Scientist: The target is a polymerase nucleotidyl transferase domain-containing protein from Clostridium.

Target sequence: MKLIKDSGIDIDMLYDVIALCTFGSYNESCWDKERSDIDVMVLSNTELEWTREMEIEDYLTHHLSVYFNHENIHITFINDFVYPFGEIMISSPNKIILQEERYLDYILGYSSFKRDREYLEIMRDYHLKEGGF

Starting minibinder sequence: PSFAEELNELLKRHFRRLKAARTVESLERVLDDFYFSASPFLGGNEDAKETVRDLAEVFEETKRTAKTGAQWRHGLRKMFRLGIRFLESLQ

Predicted starting complex, target first:
């Protein structure tokens, strides 16, 4: 597994990107060079205009296909906490952080999001258990 | 809406479909749908004749030669760049 942090990404080209990571089968033992994509997730500060997404995708698919020596690079863009992508970005062992303070903000925001969801599920379970007797 | 605004919406709509496509079959469908909507739309603009010709060339080459998802995506991205370049020329 090649580390994306070693890819030589042009930071100025990616001025609106917080972090990149690999995910999916590339991070697992099931990755097959002949059949599999390399999935890359891009965390941005805000929802990007579609032309900016295409510009970033064009750059990354070219640059990373050379670096990984693999044609099939698939880029996924996120800017919020939508499950499962937020969890994937935070937990990926293969990433590069381009804007450290904003990445910390994302982690903290996601932790709050998870805590709120878990609280609602606990309250639901409590209600169901109480009524189920 | 202006021709440029309509072109932007057409390009954006099909770009979202490209992003969602997961298989060679779905990529070919996106390429077909994009070409057969974009080519007639651009054909209504006198200044787009070269773009329409170039779009047809990339479309035909991609249909003939692409085997892998990456090759289909490459052809689609070339077609989008043609559309974007023309859109930028309108500003």
């Amino acid at each position: 597994m090649k580390l994306i942090k070693d890819s030589g990404i042009d930071i100025d080209m990616l001025y609106d990107v917080i972090a990149l990571c690999t995910f999916g089968s590339y991070n697992e033992s099931c990755w097959d060079k002949e059949r599999s994509d390399i999935d890359v997730m891009v965390l941005s500060n805000t929802e990007l205009e579609w032309t900016r997404e295409m510009e970033i995708e064009d750059y990354l698919t070219h640059h990373l296909s050379v670096y990984f020596n693999h044609e099939n690079i698939h880029i996924t863009f996120i800017n919020d906490f939508v499950y499962p992508f937020g969890e994937i970005m935070i937990s990926s062992p293969n990433k590069i952080i381009l804007q450290e303070e904003r990445y910390l903000d994302y982690i903290l925001g996601y932790s709050s999001f998870k805590r709120d969801r878990e609280y609602l599920e606990i309250m639901r379970d409590y209600h169901l258990k109480e009524g189920g007797f | 809406p202006s021709f440029a605004e309509e072109l932007n919406e057409l390009l954006k709509r099909h770009f979202r479909r490209l992003k969602a496509a997961r298989t060679v079959e779905s990529l070919e469908r996106v390429l077909d749908d994009f070409y057969f909507s974009a080519s007639p739309f651009l054909g209504g603009n006198e200044d787009a004749k070269e773009t329409v010709r170039d779009l047809a060339e990339v479309f035909e080459e991609t249909k003939r030669t692409a085997k892998t998802g990456a090759q289909w995506r490459h052809g689609l991205r070339k077609m989008f760049r043609l559309g974007i370049r023309f859109l930028e020329s309108l500003q």

Colleague: All structures and binding outcomes here are computed predictions for the target–binder complex, not measurements.

Scientist: The first round is G69K, in binder helix 4. What happens?

Colleague: G69 has no steady contact with the target. The mutation is predicted to improve binding, so this variant becomes the template, the best design so far and the base for further mutations. K69 forms a salt bridge with target D37. Binder R22 also gains bridges to target D37 and D39, while binder K19 trades its bridge to target E57 for a backbone hydrogen bond with target H74. Pairing with the acidic patch probably helps.

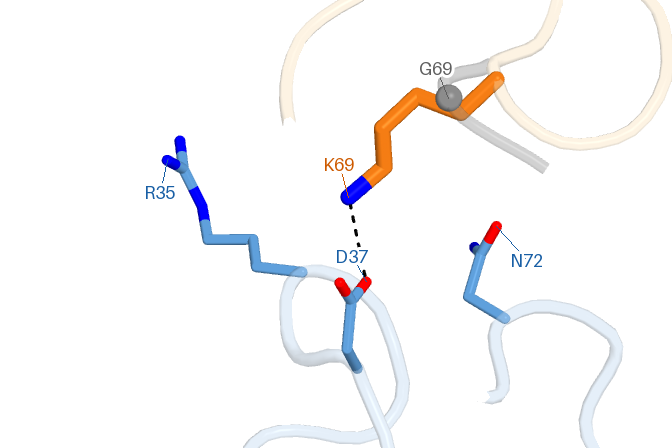
G69K beside target R35, D37 and N72, with the old side chain gray, the new one orange and target residues blue. In every panel, a dashed line is a polar contact in that particular model; some don't hold up in repeat predictions, and the text doesn't count them.

Scientist: What about F15I, in helix 1?

Colleague: F15 rests against target W50, E53 and M54. Isoleucine is predicted to impair binding severely, and no reliable bound arrangement emerges. A smaller, branched side chain probably cannot cover the same surface as the ring.

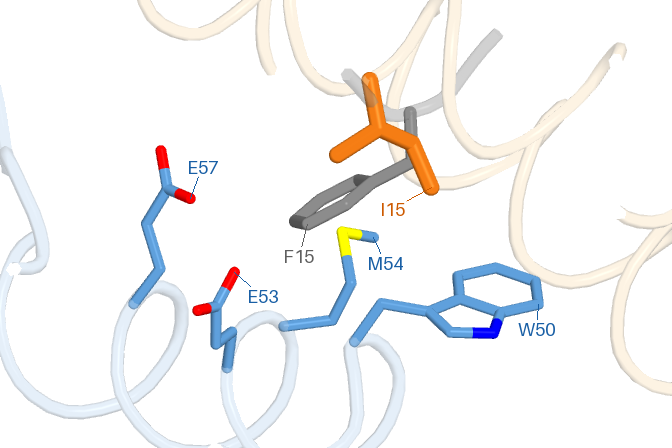
F15I with target W50, E53, M54 and E57.

Scientist: And R77S, in helix 4?

Colleague: R77 forms salt bridges with target E57 and D58. This mutation is predicted to diminish binding. Serine hydrogen-bonds to D58, and binder K19 gains contact with target F77, but these apparently do not make up for the long side chain.

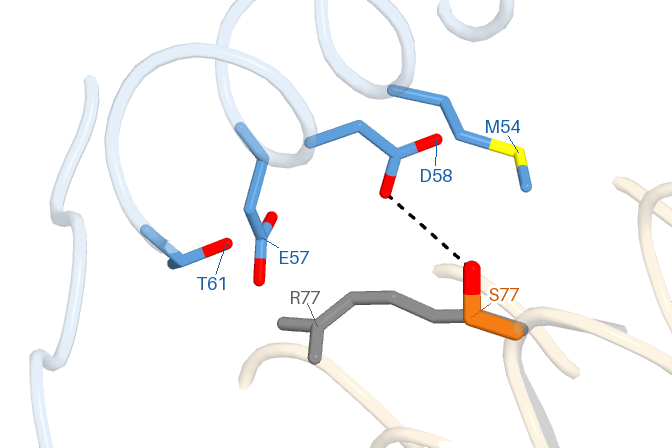
R77S with target M54, E57, D58 and T61.

Scientist: Back at position 15, how does F15L fare?

Colleague: It removes the same ring from target W50, E53 and M54, and is predicted to diminish binding sharply. The binder cannot be placed with confidence. With both aliphatic replacements faring badly, the broad aromatic face seems to matter beyond hydrophobicity alone.

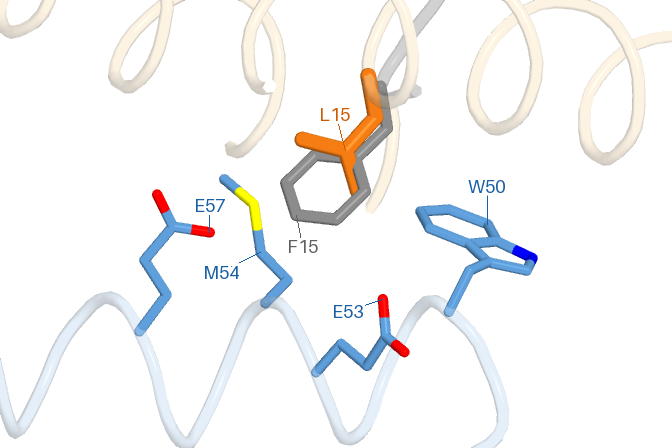
F15L with target W50, E53, M54 and E57.

Scientist: What does V52I do in helix 3?

Colleague: V52 makes no lasting target contact. Predicted binding is about the same, so valine stays. Isoleucine does not engage the target either.

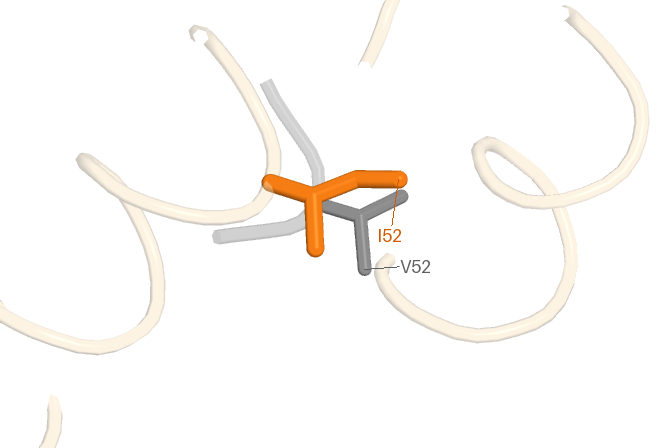
V52I, with no target residue close enough to draw.

Scientist: R16E reverses a charge in helix 1. What follows?

Colleague: R16 has no steady partner on the target. The reversal is predicted to boost binding, and it joins the template. E16 lies near target E53, a like charge that would ordinarily repel it, while binder K19 gains packing against target F77. These contacts do not clearly explain the gain.

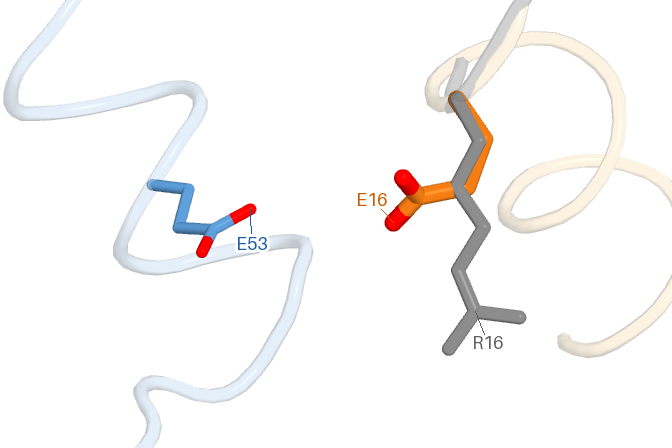
R16E with target E53.

Scientist: How about H74R, in the binder's helix 4?

Colleague: This histidine has no consistent target contact. The mutation leaves predicted binding essentially unchanged and is not kept. Arginine finds no partner, though binder T68 gains a hydrogen bond to target E71.

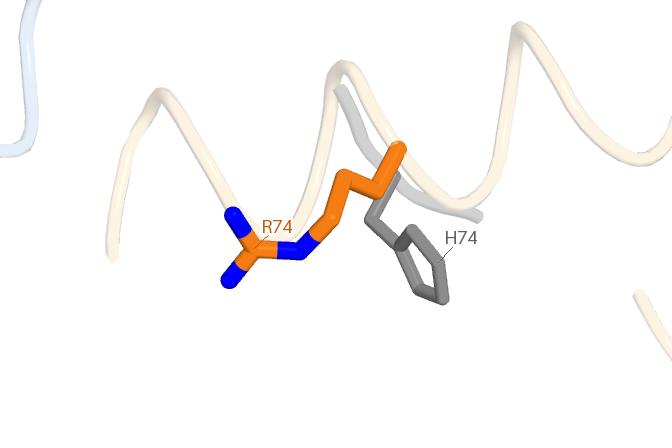
Binder H74R, with no target residue near enough to show.

Scientist: And K67R, in a binder loop?

Colleague: K67 does not steadily touch the target. Predicted binding holds level, so lysine remains. Arginine preserves the charge and adds no contact.

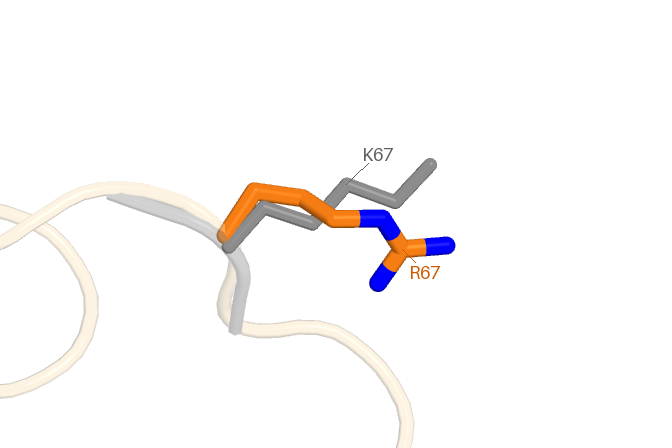
K67R, with no target residue in drawing range.

Scientist: What happens with R73W, in helix 4?

Colleague: R73 only grazes target H74. Tryptophan is predicted to impair binding greatly, leaving no dependable model of the complex. That slight original contact does not explain so large a loss, though a rigid, bulky ring may not fit where flexible arginine does.

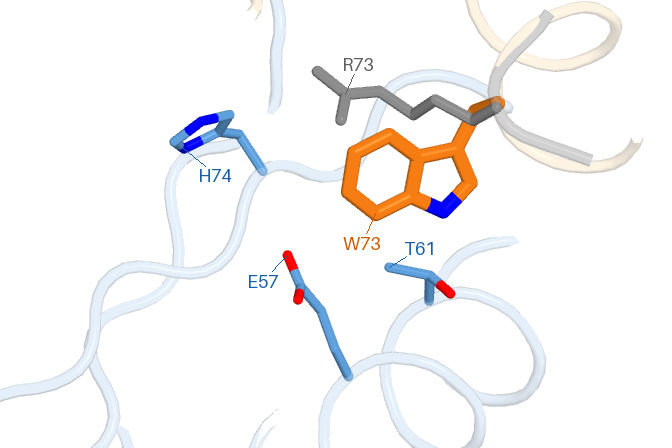
R73W with target E57, T61 and H74.

Scientist: What about T68I, in the loop before helix 4?

Colleague: T68 brushes target E71. The mutation is predicted to diminish binding steeply, and the binder's placement becomes uncertain. Losing the hydroxyl may remove an opportunity to hydrogen-bond with E71, or may disturb the loop.

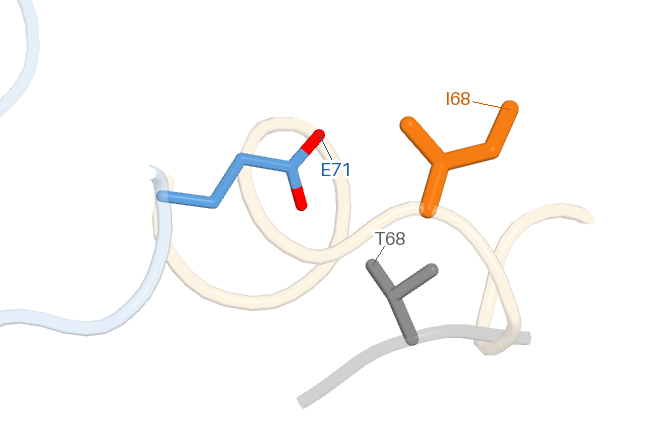
T68I laid onto the template's pose, with target E71.

Scientist: How does R22N turn out, in the loop after helix 1?

Colleague: R22 bridges to target D37 and D39, and both hydrogen-bonds and packs with target H74. Asparagine is predicted to impair binding heavily. It manages only a hydrogen bond to D37. Binder K19 also leaves target F77, while binder A70 gains a backbone hydrogen bond with target N72. A short, neutral amide probably lacks the reach and charge this acidic patch favors.

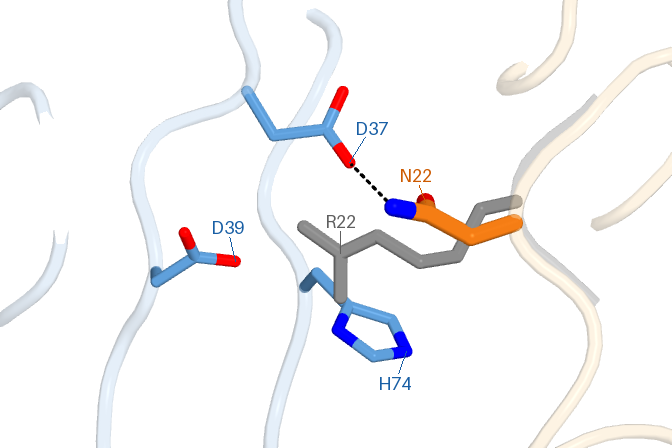
R22N with target D37, D39 and H74.

Scientist: And S39V, in the binder's helix 2?

Colleague: S39 has no stable target contact. There is little change in predicted binding, so the template keeps serine. Valine also stays out of the interface, although binder T68 gains packing and a hydrogen bond with target E71.

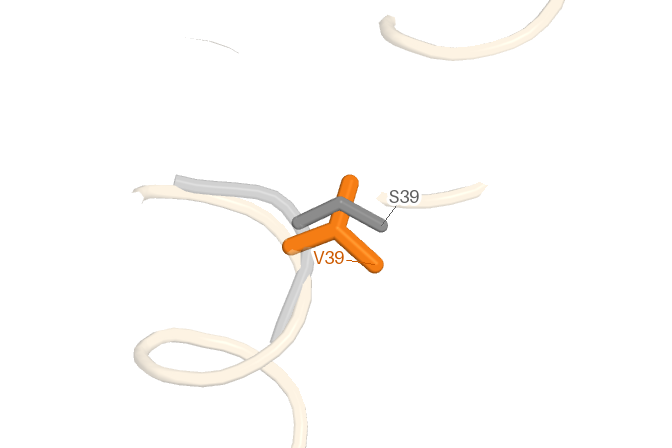
S39V, with no target residue close enough to appear.

Scientist: Returning to helix 4, what does R77Q do?

Colleague: R77 lies against target E57 and bridges to both E57 and D58. Binding is predicted to stay about the same, and arginine is retained. Glutamine hydrogen-bonds and packs with D58, while binder R73 picks up a bridge to E57 and binder T68 hydrogen-bonds to target E71. Its greater reach and this compensation may explain why it is tolerated better than serine.

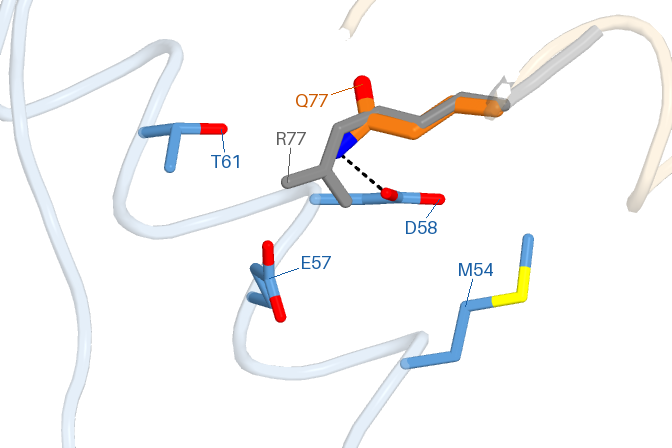
R77Q with target M54, E57, D58 and T61.

Scientist: What about N8I, in helix 1?

Colleague: N8 hydrogen-bonds to target W50. Isoleucine is predicted to diminish binding drastically, with no trustworthy docked position. Its side chain cannot hydrogen-bond, which suggests that W50 needs a polar partner here.

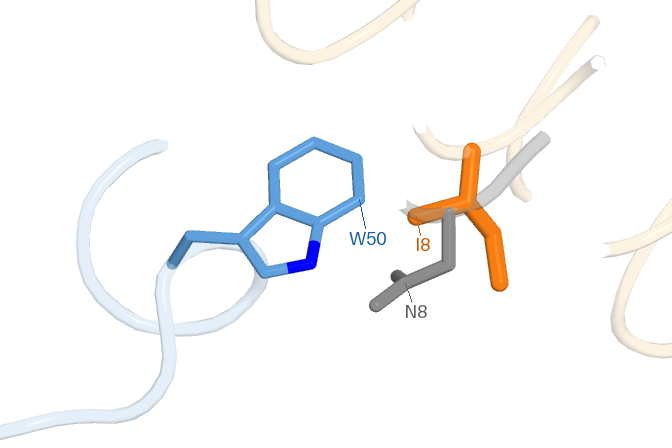
N8I with target W50.

Scientist: How does A70N fare, in helix 4?

Colleague: A70 sits against target E71. The predicted effect is negligible, so alanine stays. Asparagine keeps that contact. Binder R77 shifts its packing from target E57 to M54 and D58 and hydrogen-bonds to target T61, while binder I84 loses M54. These changes may offset one another.

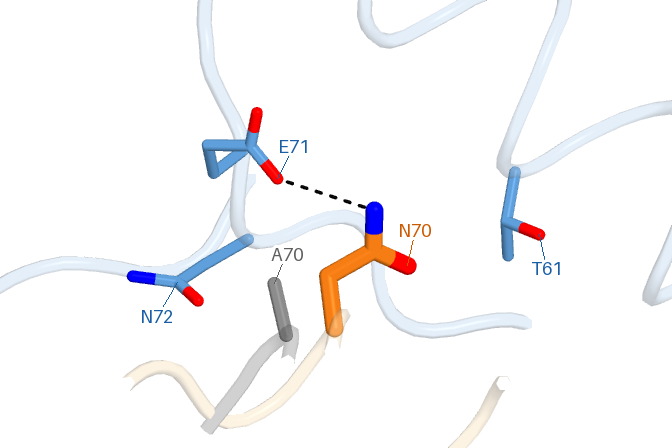
A70N with target T61, E71 and N72.

Scientist: And L18Y, in helix 1?

Colleague: L18 makes no steady target contact. Tyrosine is predicted to improve binding and enters the template. It packs against target E57 and hydrogen-bonds to it. Binder R77 gives up E57 and settles against target M54 and D58, and binder T68 hydrogen-bonds to target E71. The longer, hydroxyl-tipped side chain probably reaches a partner that leucine cannot.

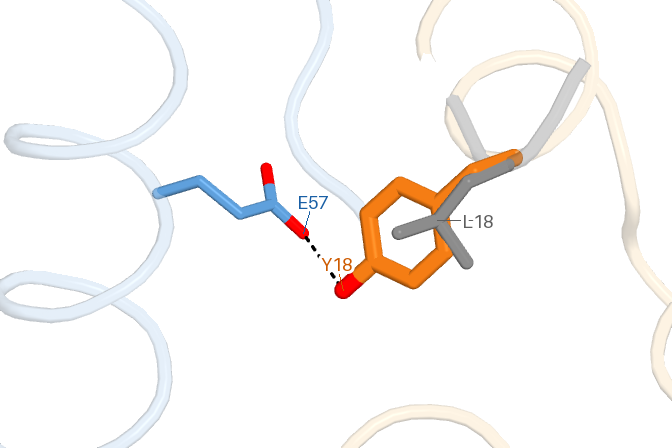
L18Y with target E57.

Scientist: At position 8 again, what does N8D do?

Colleague: The asparagine supplies the hydrogen bond to target W50. With aspartate, predicted binding is much the same, and N8 stays. The bond survives, so the contrast with isoleucine suggests that an oxygen accepting a hydrogen bond from the indole is what counts.

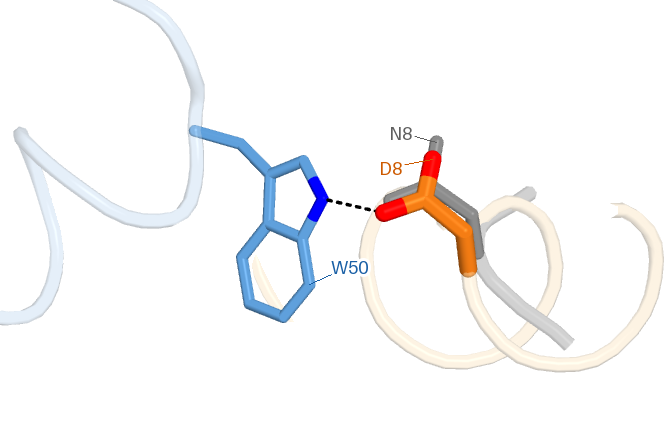
N8D with target W50.

Scientist: What happens with Y18H?

Colleague: Y18 has both packing and a hydrogen bond with target E57. Histidine is predicted to impair binding, so tyrosine remains. H18 scarcely reaches E57, and binder R77 regains its bridge there while losing packing with target D58. The shorter side chain likely cannot span the gap as well.

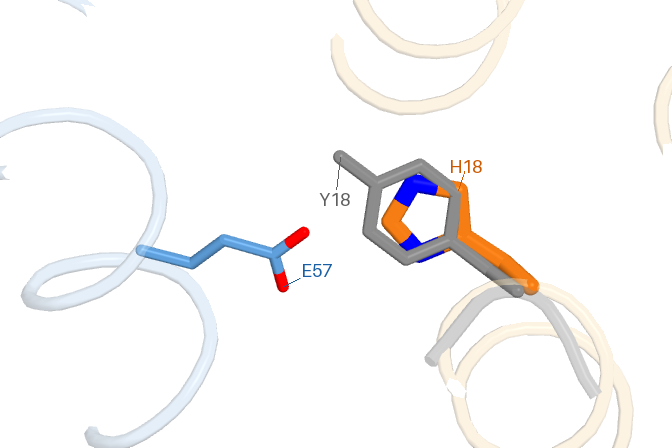
Y18H with target E57.

Scientist: And F59Y, in helix 3?

Colleague: F59 has no persistent target contact. Predicted binding hardly moves, and the template is unchanged. The added hydroxyl finds no partner on the target.

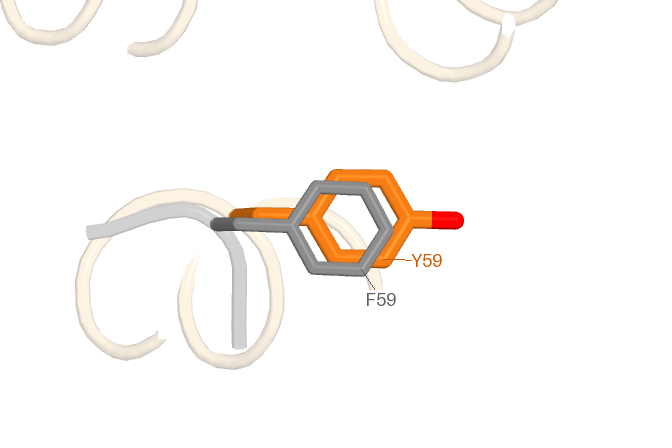
F59Y, with no target residue near enough to draw.

Scientist: Which design ranks highest overall?

Colleague: The one carrying G69K/R16E/L18Y, a combination that is predicted to boost binding greatly over the start, with a confidently modeled interface.

Its sequence: PSFAEELNELLKRHFERYKAARTVESLERVLDDFYFSASPFLGGNEDAKETVRDLAEVFEETKRTAKTKAQWRHGLRKMFRLGIRFLESLQ

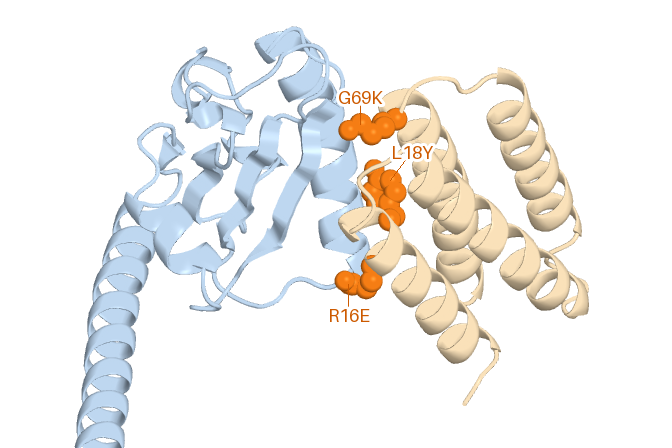
The whole final complex, with the target pale blue, the binder pale orange and the G69K/R16E/L18Y side chains as orange spheres.

Scientist: So what does this target want from a binder?

Colleague: The predictions favor a hydrophobic center with well-placed polar contacts around it. Binder L11, K12, F15, F80 and I84 cover the patch formed by target W50 and M54. Of these, only position 15 is varied, and it strongly prefers phenylalanine to leucine or isoleucine. Beside it, position 8 favors a hydrogen-bond acceptor for W50, either asparagine or aspartate.

Along the same target helix, E57 is best met by tyrosine at binder position 18. Target D58 pairs with binder R81 and a long polar side chain at 77, arginine or glutamine. The target's D37 and D39 patch favors long, positive side chains, supplied by binder R22 and K69. Binder K19 contacts target E53, H74 and F77, while binder T68 and A70 meet target E71. Glutamate is favored over arginine at binder position 16, for unclear reasons.

The predictions argue against shortening the binder's side chains at 15, 18 or 22, and against serine at 77, isoleucine at 8 or 68, and tryptophan at 73. Even light contacts can mark sensitive positions, whereas conservative swaps away from the interface make little predicted difference.